User: A loop proline sits among the helices of this site on the DUF3791 domain-containing protein from Bacteroides cellulosilyticus. What suits a minibinder here?

Target: MLMDTFKEKNYICLLHKKASFMDKQKTNIQIPDVNELNFTIALISEFSKRFNLGQKQAFNYINRFKGMQFLRKHYQSLHTQSFDDAIDEILTVCQHNGGKLK

Starting binder: QEEEEEEEEGEGEEERKRRELRRLLRNATMAMIEVIEEFKNGELTPEEVAEKIYLIIMFARTAAMDILEQ

A model of the two together, with the target as the first chain:
Amino acid sequence: MLMDTFKEKNYICLLHKKASFMDKQKTNIQIPDVNELNFTIALISEFSKRFNLGQKQAFNYINRFKGMQFLRKHYQSLHTQSFDDAIDEILTVCQHNGGKLK
Amino acid sequence: QEEEEEEEEGEGEEERKRRELRRLLRNATMAMIEVIEEFKNGELTPEEVAEKIYLIIMFARTAAMDILEQ
Repeated sequence: MLMDTFKEKNYICLLHKKASFMDKQKTNIQIPDVNELNFTIALISEFSKRFNLGQKQAFNYINRFKGMQFLRKHYQSLHTQSFDDAIDEILTVCQHNGGKLK
Repeated sequence: QEEEEEEEEGEGEEERKRRELRRLLRNATMAMIEVIEEFKNGELTPEEVAEKIYLIIMFARTAAMDILEQ
């Protein structure tokens, strides 16, 4: 389907941008610190508001469709972006992995 | 001493998991302490406290599962 092909190109473009960012940063922190925990809480709250979900529902959706893995892997990049932009990226990843929202 | 710390133990992976879990739990505890301070300062409603604590625990649980599956 044409829409699926377009979404796949967007996902690949996102991965390329994140890989380039990681190459520039060099640092890879695997264990979330307090700042990442607080960022995640805030992101989930904003995601909940944007999609009119309970916070448990938002967490479960993002986690089920690989969005939490993406957040933990790319926190250094994501926290430099607005919440709206970070949520767009999380949503792109979730949709690629089978998620259906809006 | 120049054994690359090699196979000092096949359990080097378990020691890594234990160290990472301890750090994760410490960080989650610190985040919960921050929520407690915000509540004491009147910055959060009781409902907001409950929601933040829930999310901290759920995120920490997810990260812990990832550590165990490495």

Reply: All structures and binding outcomes here come from computation, and none from measurement.

User: Binder Glu51 hydrogen-bonds to target Gln55, and binder Tyr54 rests against target Lys56. Does Glu51→Ala/Tyr54→Phe retain, exceed or fall short of the starting binding?

Reply: It is predicted to fall short, so the start remains the running best. Phe54 still meets target Lys56, but Ala51 only grazes target Gln55. The lost hydrogen bond may contribute.

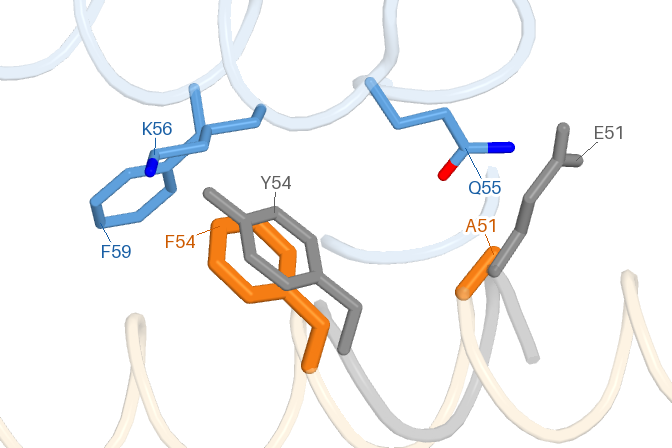
Glu51→Ala/Tyr54→Phe near target Gln55, Lys56 and Phe59, with old side chains gray, new ones orange and target residues blue. Only one of the repeated predictions is pictured each time, with dashes for its possible hydrogen bonds; the description keeps to bonds found in a majority of the models.

User: Binder Arg23 and Ile56 touch target Ile31 and Ile41, respectively. Should I expect Arg23→Phe/Ile56→Phe to boost binding?

Reply: No, expect a decline. Both contacts persist, and Phe56 also reaches target Leu37 and Asn38. Either ring may be too bulky.

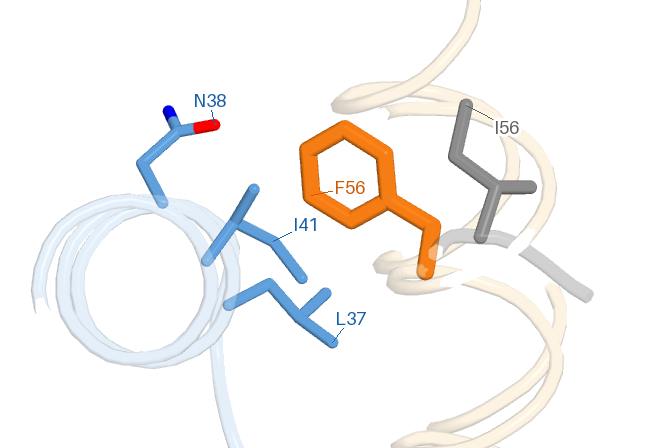
Ile56→Phe beside target Leu37, Asn38 and Ile41.

User: Binder Met30, Glu51 and Tyr54 meet target Val34, Gln55 and Lys56, respectively. Does Met30→Thr/Glu51→Asn/Tyr54→Glu lose affinity?

Reply: No, it gains predicted affinity and becomes the running best. Thr30 keeps target Val34, Asn51 grazes target Gln55, and Glu54 forms a salt bridge with target Lys56. Binder Leu55 and Met58 add packing nearby. Charge pairing may help, though no swap is isolated.

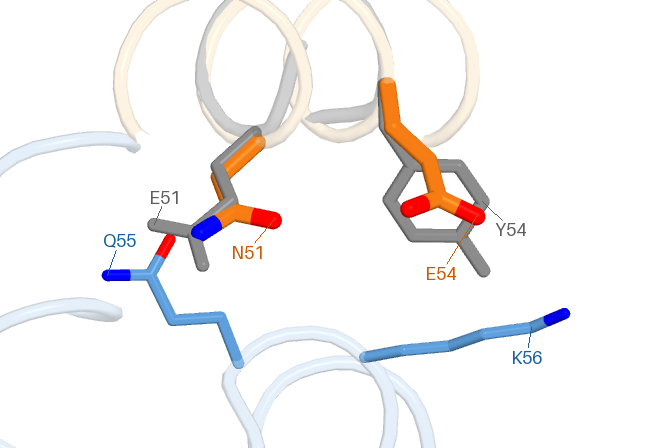
Glu51→Asn/Tyr54→Glu beside target Gln55 and Lys56.

User: Binder Glu4 has no stable contact, and Asn51 only brushes target Gln55. How does Glu4→Tyr/Asn51→Trp compare with the running best?

Reply: Predicted binding falls far short. No reliable bound arrangement emerges, so contacts cannot explain why.

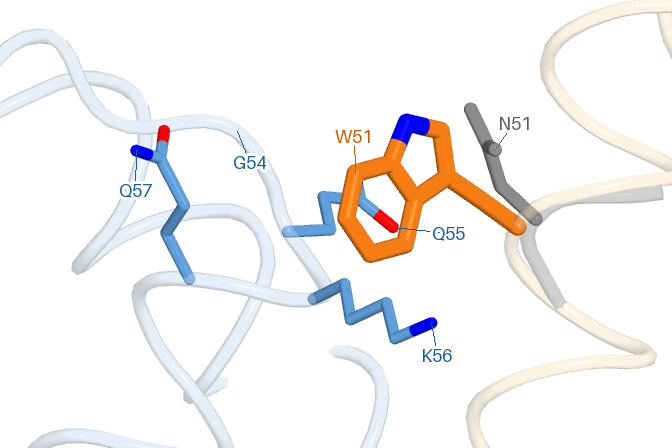
Asn51→Trp, overlaid on the earlier pose, near target Gln55, Lys56 and Gln57.

User: Binder Glu2 lacks a steady partner, while Ala31 sits against target Leu37. Should Glu2→Phe/Ala31→Leu boost binding?

Reply: No, expect a steep decline. Phe2 stays unengaged. Leu31 adds target Asn38, which loses its hydrogen bond to binder Glu34. Crowding could matter in this background, but the cause is unresolved.

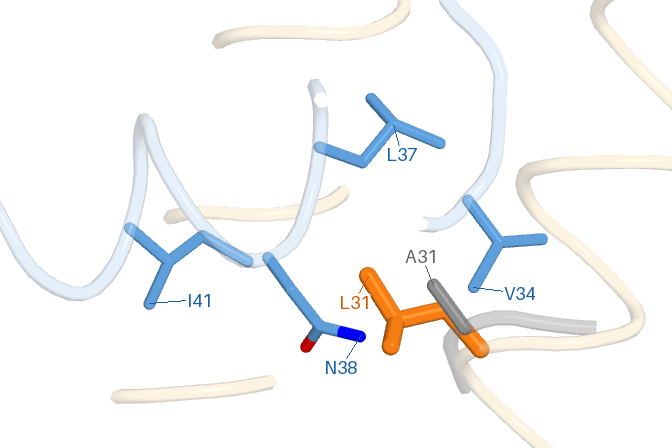
Ala31→Leu among target Val34, Leu37, Asn38 and Ile41.

User: Binder Arg23 leans on target Ile31, and binder Glu34 hydrogen-bonds to target Asn38. Does Arg23→Glu/Glu34→Gln lose affinity?

Reply: No, modelled affinity rises, and both swaps carry forward. Their contacts are unchanged and offer no clear explanation, though a neutral amide may be easier to bury than a carboxylate.

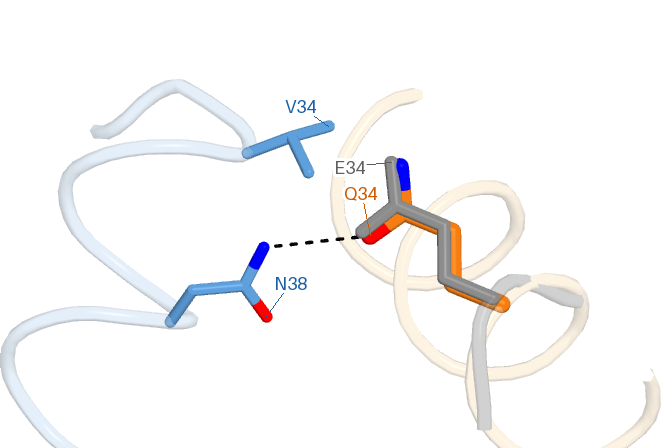
Glu34→Gln beside target Val34 and Asn38.

User: In helix 3, binder Ile56 and Ala63 touch target Ile41 and Pro32, respectively. Does Ile56→Leu/Ala63→Val match, exceed or trail the running best?

Reply: It exceeds it in predicted binding and takes its place. Leu56 adds target Leu37, and Val63 adds target Arg72. Binder Asn51 and Gln70 settle against target Gln55 and Ile29, while binder Phe59 leaves target Glu36. Together, the swaps probably fill the hydrophobic surface more snugly.

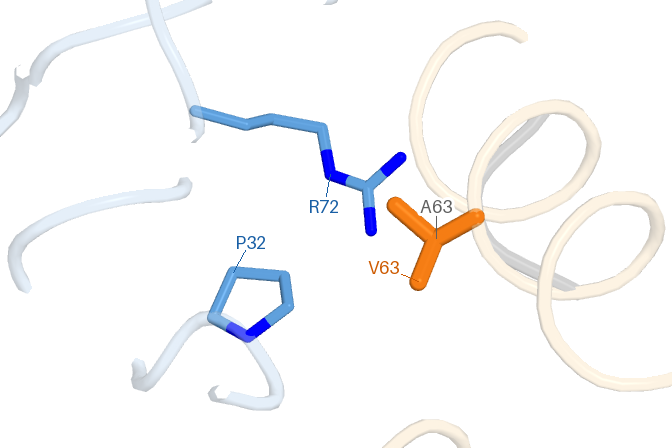
Ala63→Val near target Pro32 and Arg72, with the old binder overlaid on the new pose.

User: Binder Arg16 grazes target Thr27, and binder Met58 touches target Lys56 and Phe59. The binder's own Phe59 contacts target Pro32, Leu37, Thr40, Phe59, Met68 and Arg72. Should Arg16→Tyr/Met58→Leu/Phe59→Ile boost binding?

Reply: No, expect little change, so the running best stands. The pose shifts, Tyr16 finds no steady partner, and Leu58 keeps only target Phe59. Ile59 trades target Pro32, Leu37 and Arg72 for Ile41 and Ile44, perhaps an even exchange.

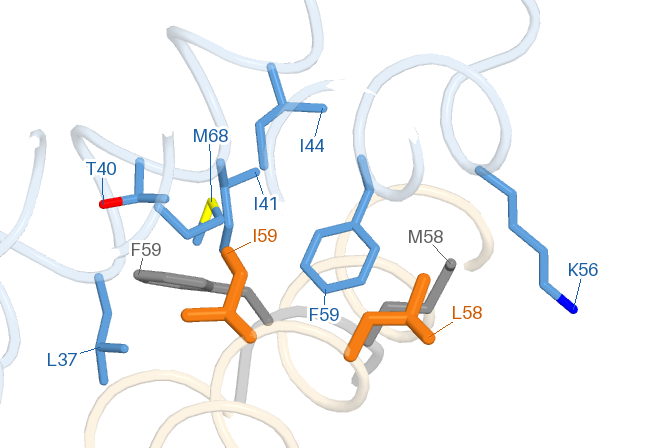
Met58→Leu/Phe59→Ile near target Thr40, Ile41, Ile44, Lys56 and Phe59.

User: Binder Lys52 lies against target Ile41, and binder Phe59 occupies that same pocket. Does Lys52→Gln/Phe59→Trp lose affinity?

Reply: Yes, the predicted loss is large. The binder shifts, Gln52 scarcely reaches target Ile41, and Trp59 loses target Pro32. Tryptophan may be oversized, though either swap could be responsible.

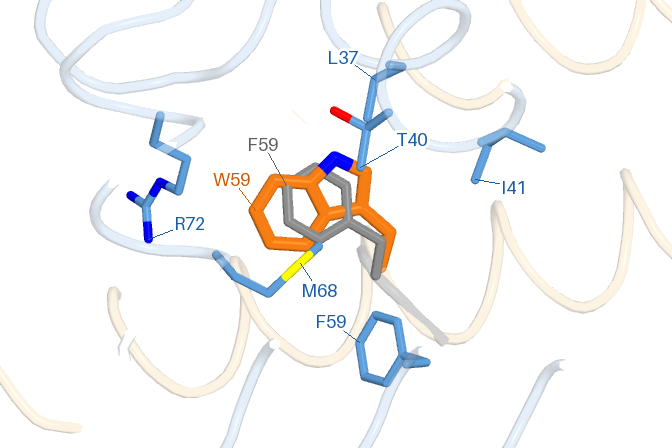
Phe59→Trp near target Leu37, Thr40, Met68 and Arg72, with the old binder overlaid on the new pose.

User: Binder Glu20 touches target Ile31. Near the pocket holding binder Phe59, binder Thr62 skims target Phe59 and Asn63. Where does Glu20→Lys/Phe59→Ile/Thr62→Met stand against the running best?

Reply: It retains predicted binding, in a shifted pose, and is not adopted. Lys20 keeps target Ile31, and Ile59 meets target Thr40, Ile44 and Phe59. Met62 covers target Phe59, Asn63 and Met68, possibly offsetting the missing ring.

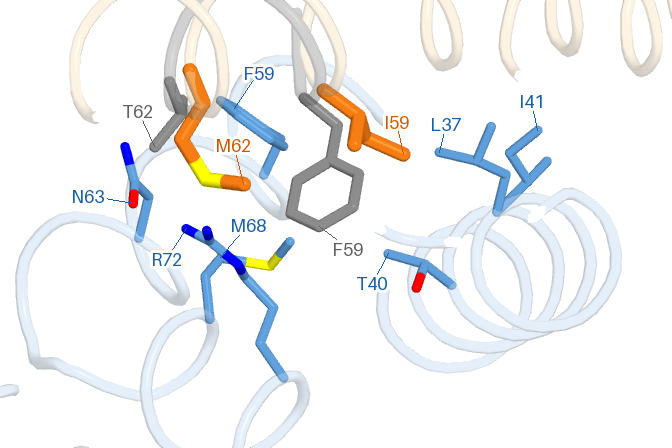
Phe59→Ile/Thr62→Met near target Thr40, Phe59, Asn63 and Met68.

User: With binder Arg16 grazing target Thr27 and binder Phe59 in its pocket, should just Arg16→Tyr/Phe59→Ile boost binding?

Reply: No, expect about the same. Tyr16 touches target Gln25, and Ile59 again reaches target Ile41 and Ile44. As in each isoleucine step, binder Lys52 leaves target Ile41. The pocket apparently does not require an aromatic ring.

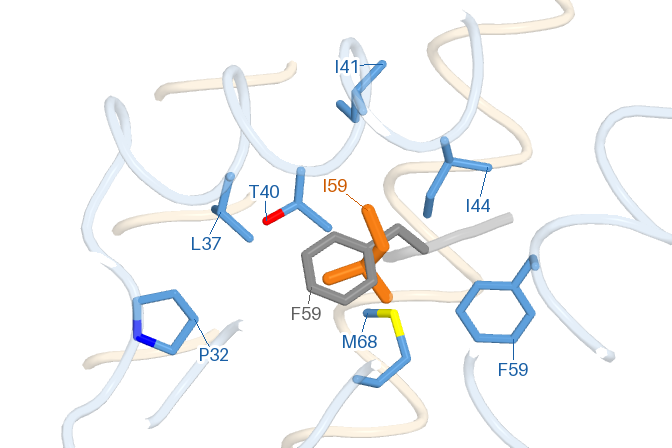
Phe59→Ile among target Thr40, Ile41, Ile44, Phe59 and Met68.

User: Binder Glu3 makes no lasting contact, and Ala31 rests on target Leu37. Does Glu3→Tyr/Ala31→Leu lose affinity?

Reply: No, computed affinity is preserved, though neither swap is kept. Tyr3 stays unengaged, while Leu31 touches target Val34, Leu37 and Asn38. The hydrogen bond to Asn38 disappears again, so that loss alone cannot explain the earlier drop. The accompanying swap or the changed background may account for the difference.

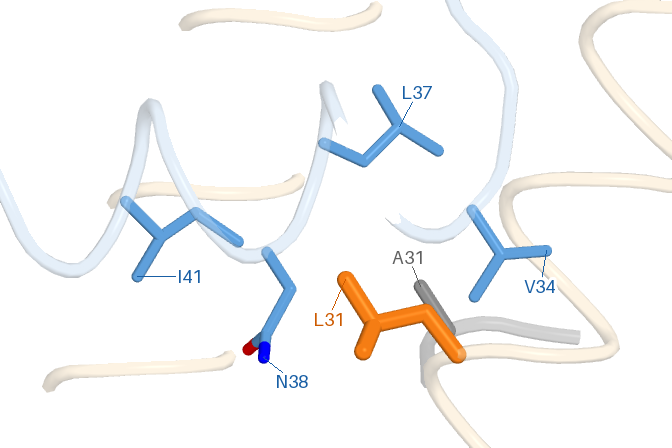
Ala31→Leu beside target Val34, Leu37 and Asn38.

User: Binder Asn27 hydrogen-bonds to the backbone of target Pro32 and touches target Asp33. Binder Met58 meets target Lys56 and Phe59. Does Asn27→Ser/Met58→Leu retain, exceed or fall short of current binding?

Reply: It is predicted to retain it, leaving the running best in place. Leu58 keeps only target Phe59. Ser27 preserves both loop contacts, suggesting that a hydroxyl can replace the amide.

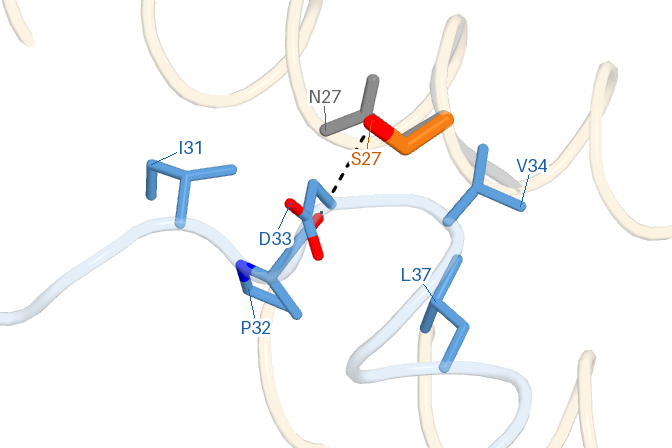
Asn27→Ser beside target Pro32 and Asp33.

User: Binder Glu8 brushes target Ser20, and binder Glu54 no longer has a steady partner. Should Glu8→Lys/Glu54→Ile boost binding?

Reply: No, expect no real change. Neither new residue engages the target, and binder Gln70 leaves target Ile29. The earlier salt bridge seems dispensable here.

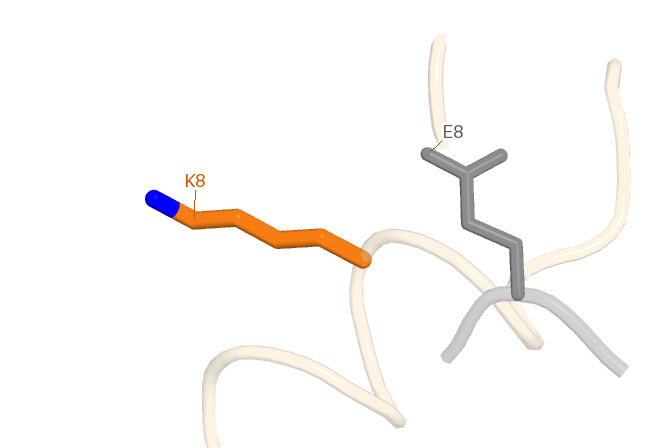
Glu8→Lys, with the old binder overlaid on the new pose and no target residue close enough to draw.

User: Binder Glu8 skims target Ser20, and binder Glu20 rests on target Ile31. Does Glu8→Ser/Glu20→Leu lose affinity?

Reply: No, predicted affinity holds, as does the running best. Ser8 is unengaged, Leu20 keeps target Ile31, and binder Leu55 gains target Phe59. Glutamate, lysine and leucine may all supply enough hydrocarbon at position 20.

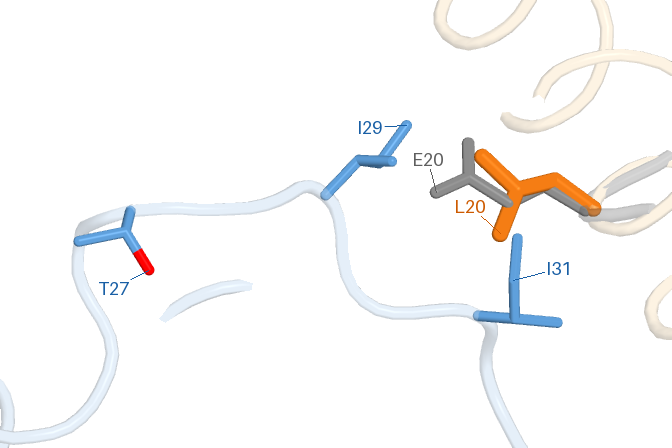
Glu20→Leu near target Thr27, Ile29 and Ile31.

User: Binder Glu7 touches target His16, and binder Asn27 bonds to the target's Pro32 backbone. Does Glu7→Asp/Asn27→Leu match, exceed or trail the running best?

Reply: Its predicted binding trails far behind. Asp7 disengages, and Leu27 meets target Pro32, Asp33, Val34 and Leu37 without the hydrogen bond. The pose moves, separating binder Phe59 and Val63 from target Arg72, and Val63 from target Pro32. Since serine keeps that bond and is tolerated, its loss is a plausible cause, though Asp7 may contribute.

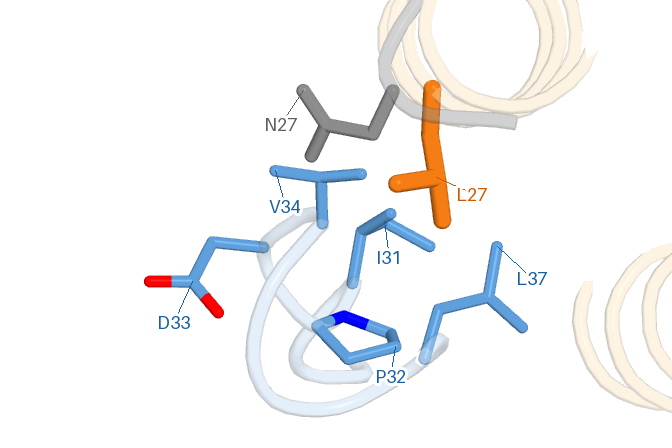
Asn27→Leu beside target Pro32, Asp33, Val34 and Leu37.

User: Which design is best overall?

Reply: The one carrying Arg23→Glu/Met30→Thr/Glu34→Gln/Glu51→Asn/Tyr54→Glu/Ile56→Leu/Ala63→Val. It is predicted to bind far better than the start, with a confidently modelled interface.

Its sequence: QEEEEEEEEGEGEEERKRRELRELLRNATTAMIQVIEEFKNGELTPEEVANKIELLIMFARTVAMDILEQ

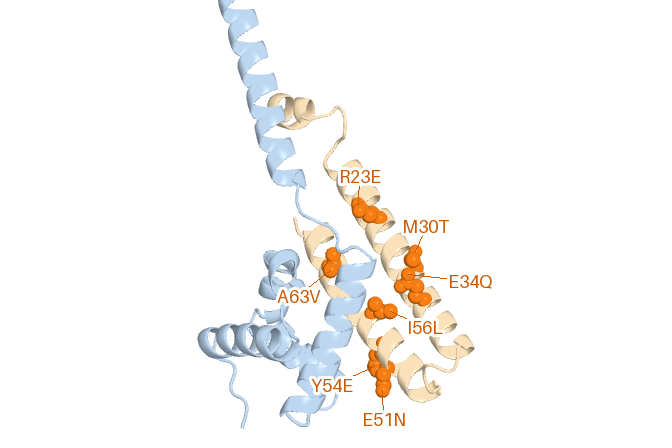
The final complex, with the target pale blue, the binder pale orange and side chains changed from the start as orange spheres.

User: What does this target want from a binder?

Reply: The predictions favor a hydrophobic face on helix 3. Binder Leu55 and Leu56 cover target Leu37, Ile41 and Ile44, and binder Val63 meets target Pro32. Binder position 58 takes methionine or leucine, and 59 takes phenylalanine or isoleucine.

They also favor polar partners around that face: asparagine or serine at binder 27 for the target's Pro32 backbone, and glutamine at binder 34 for target Asn38. Binder Asp66 pairs with target Arg72, though no step tests it.

They argue against leucine at binder 27 and added aromatic bulk at 23, 51, 56 or 59, while leucine at 31 depends on context. Each warning comes from combined swaps, so none is certain on its own.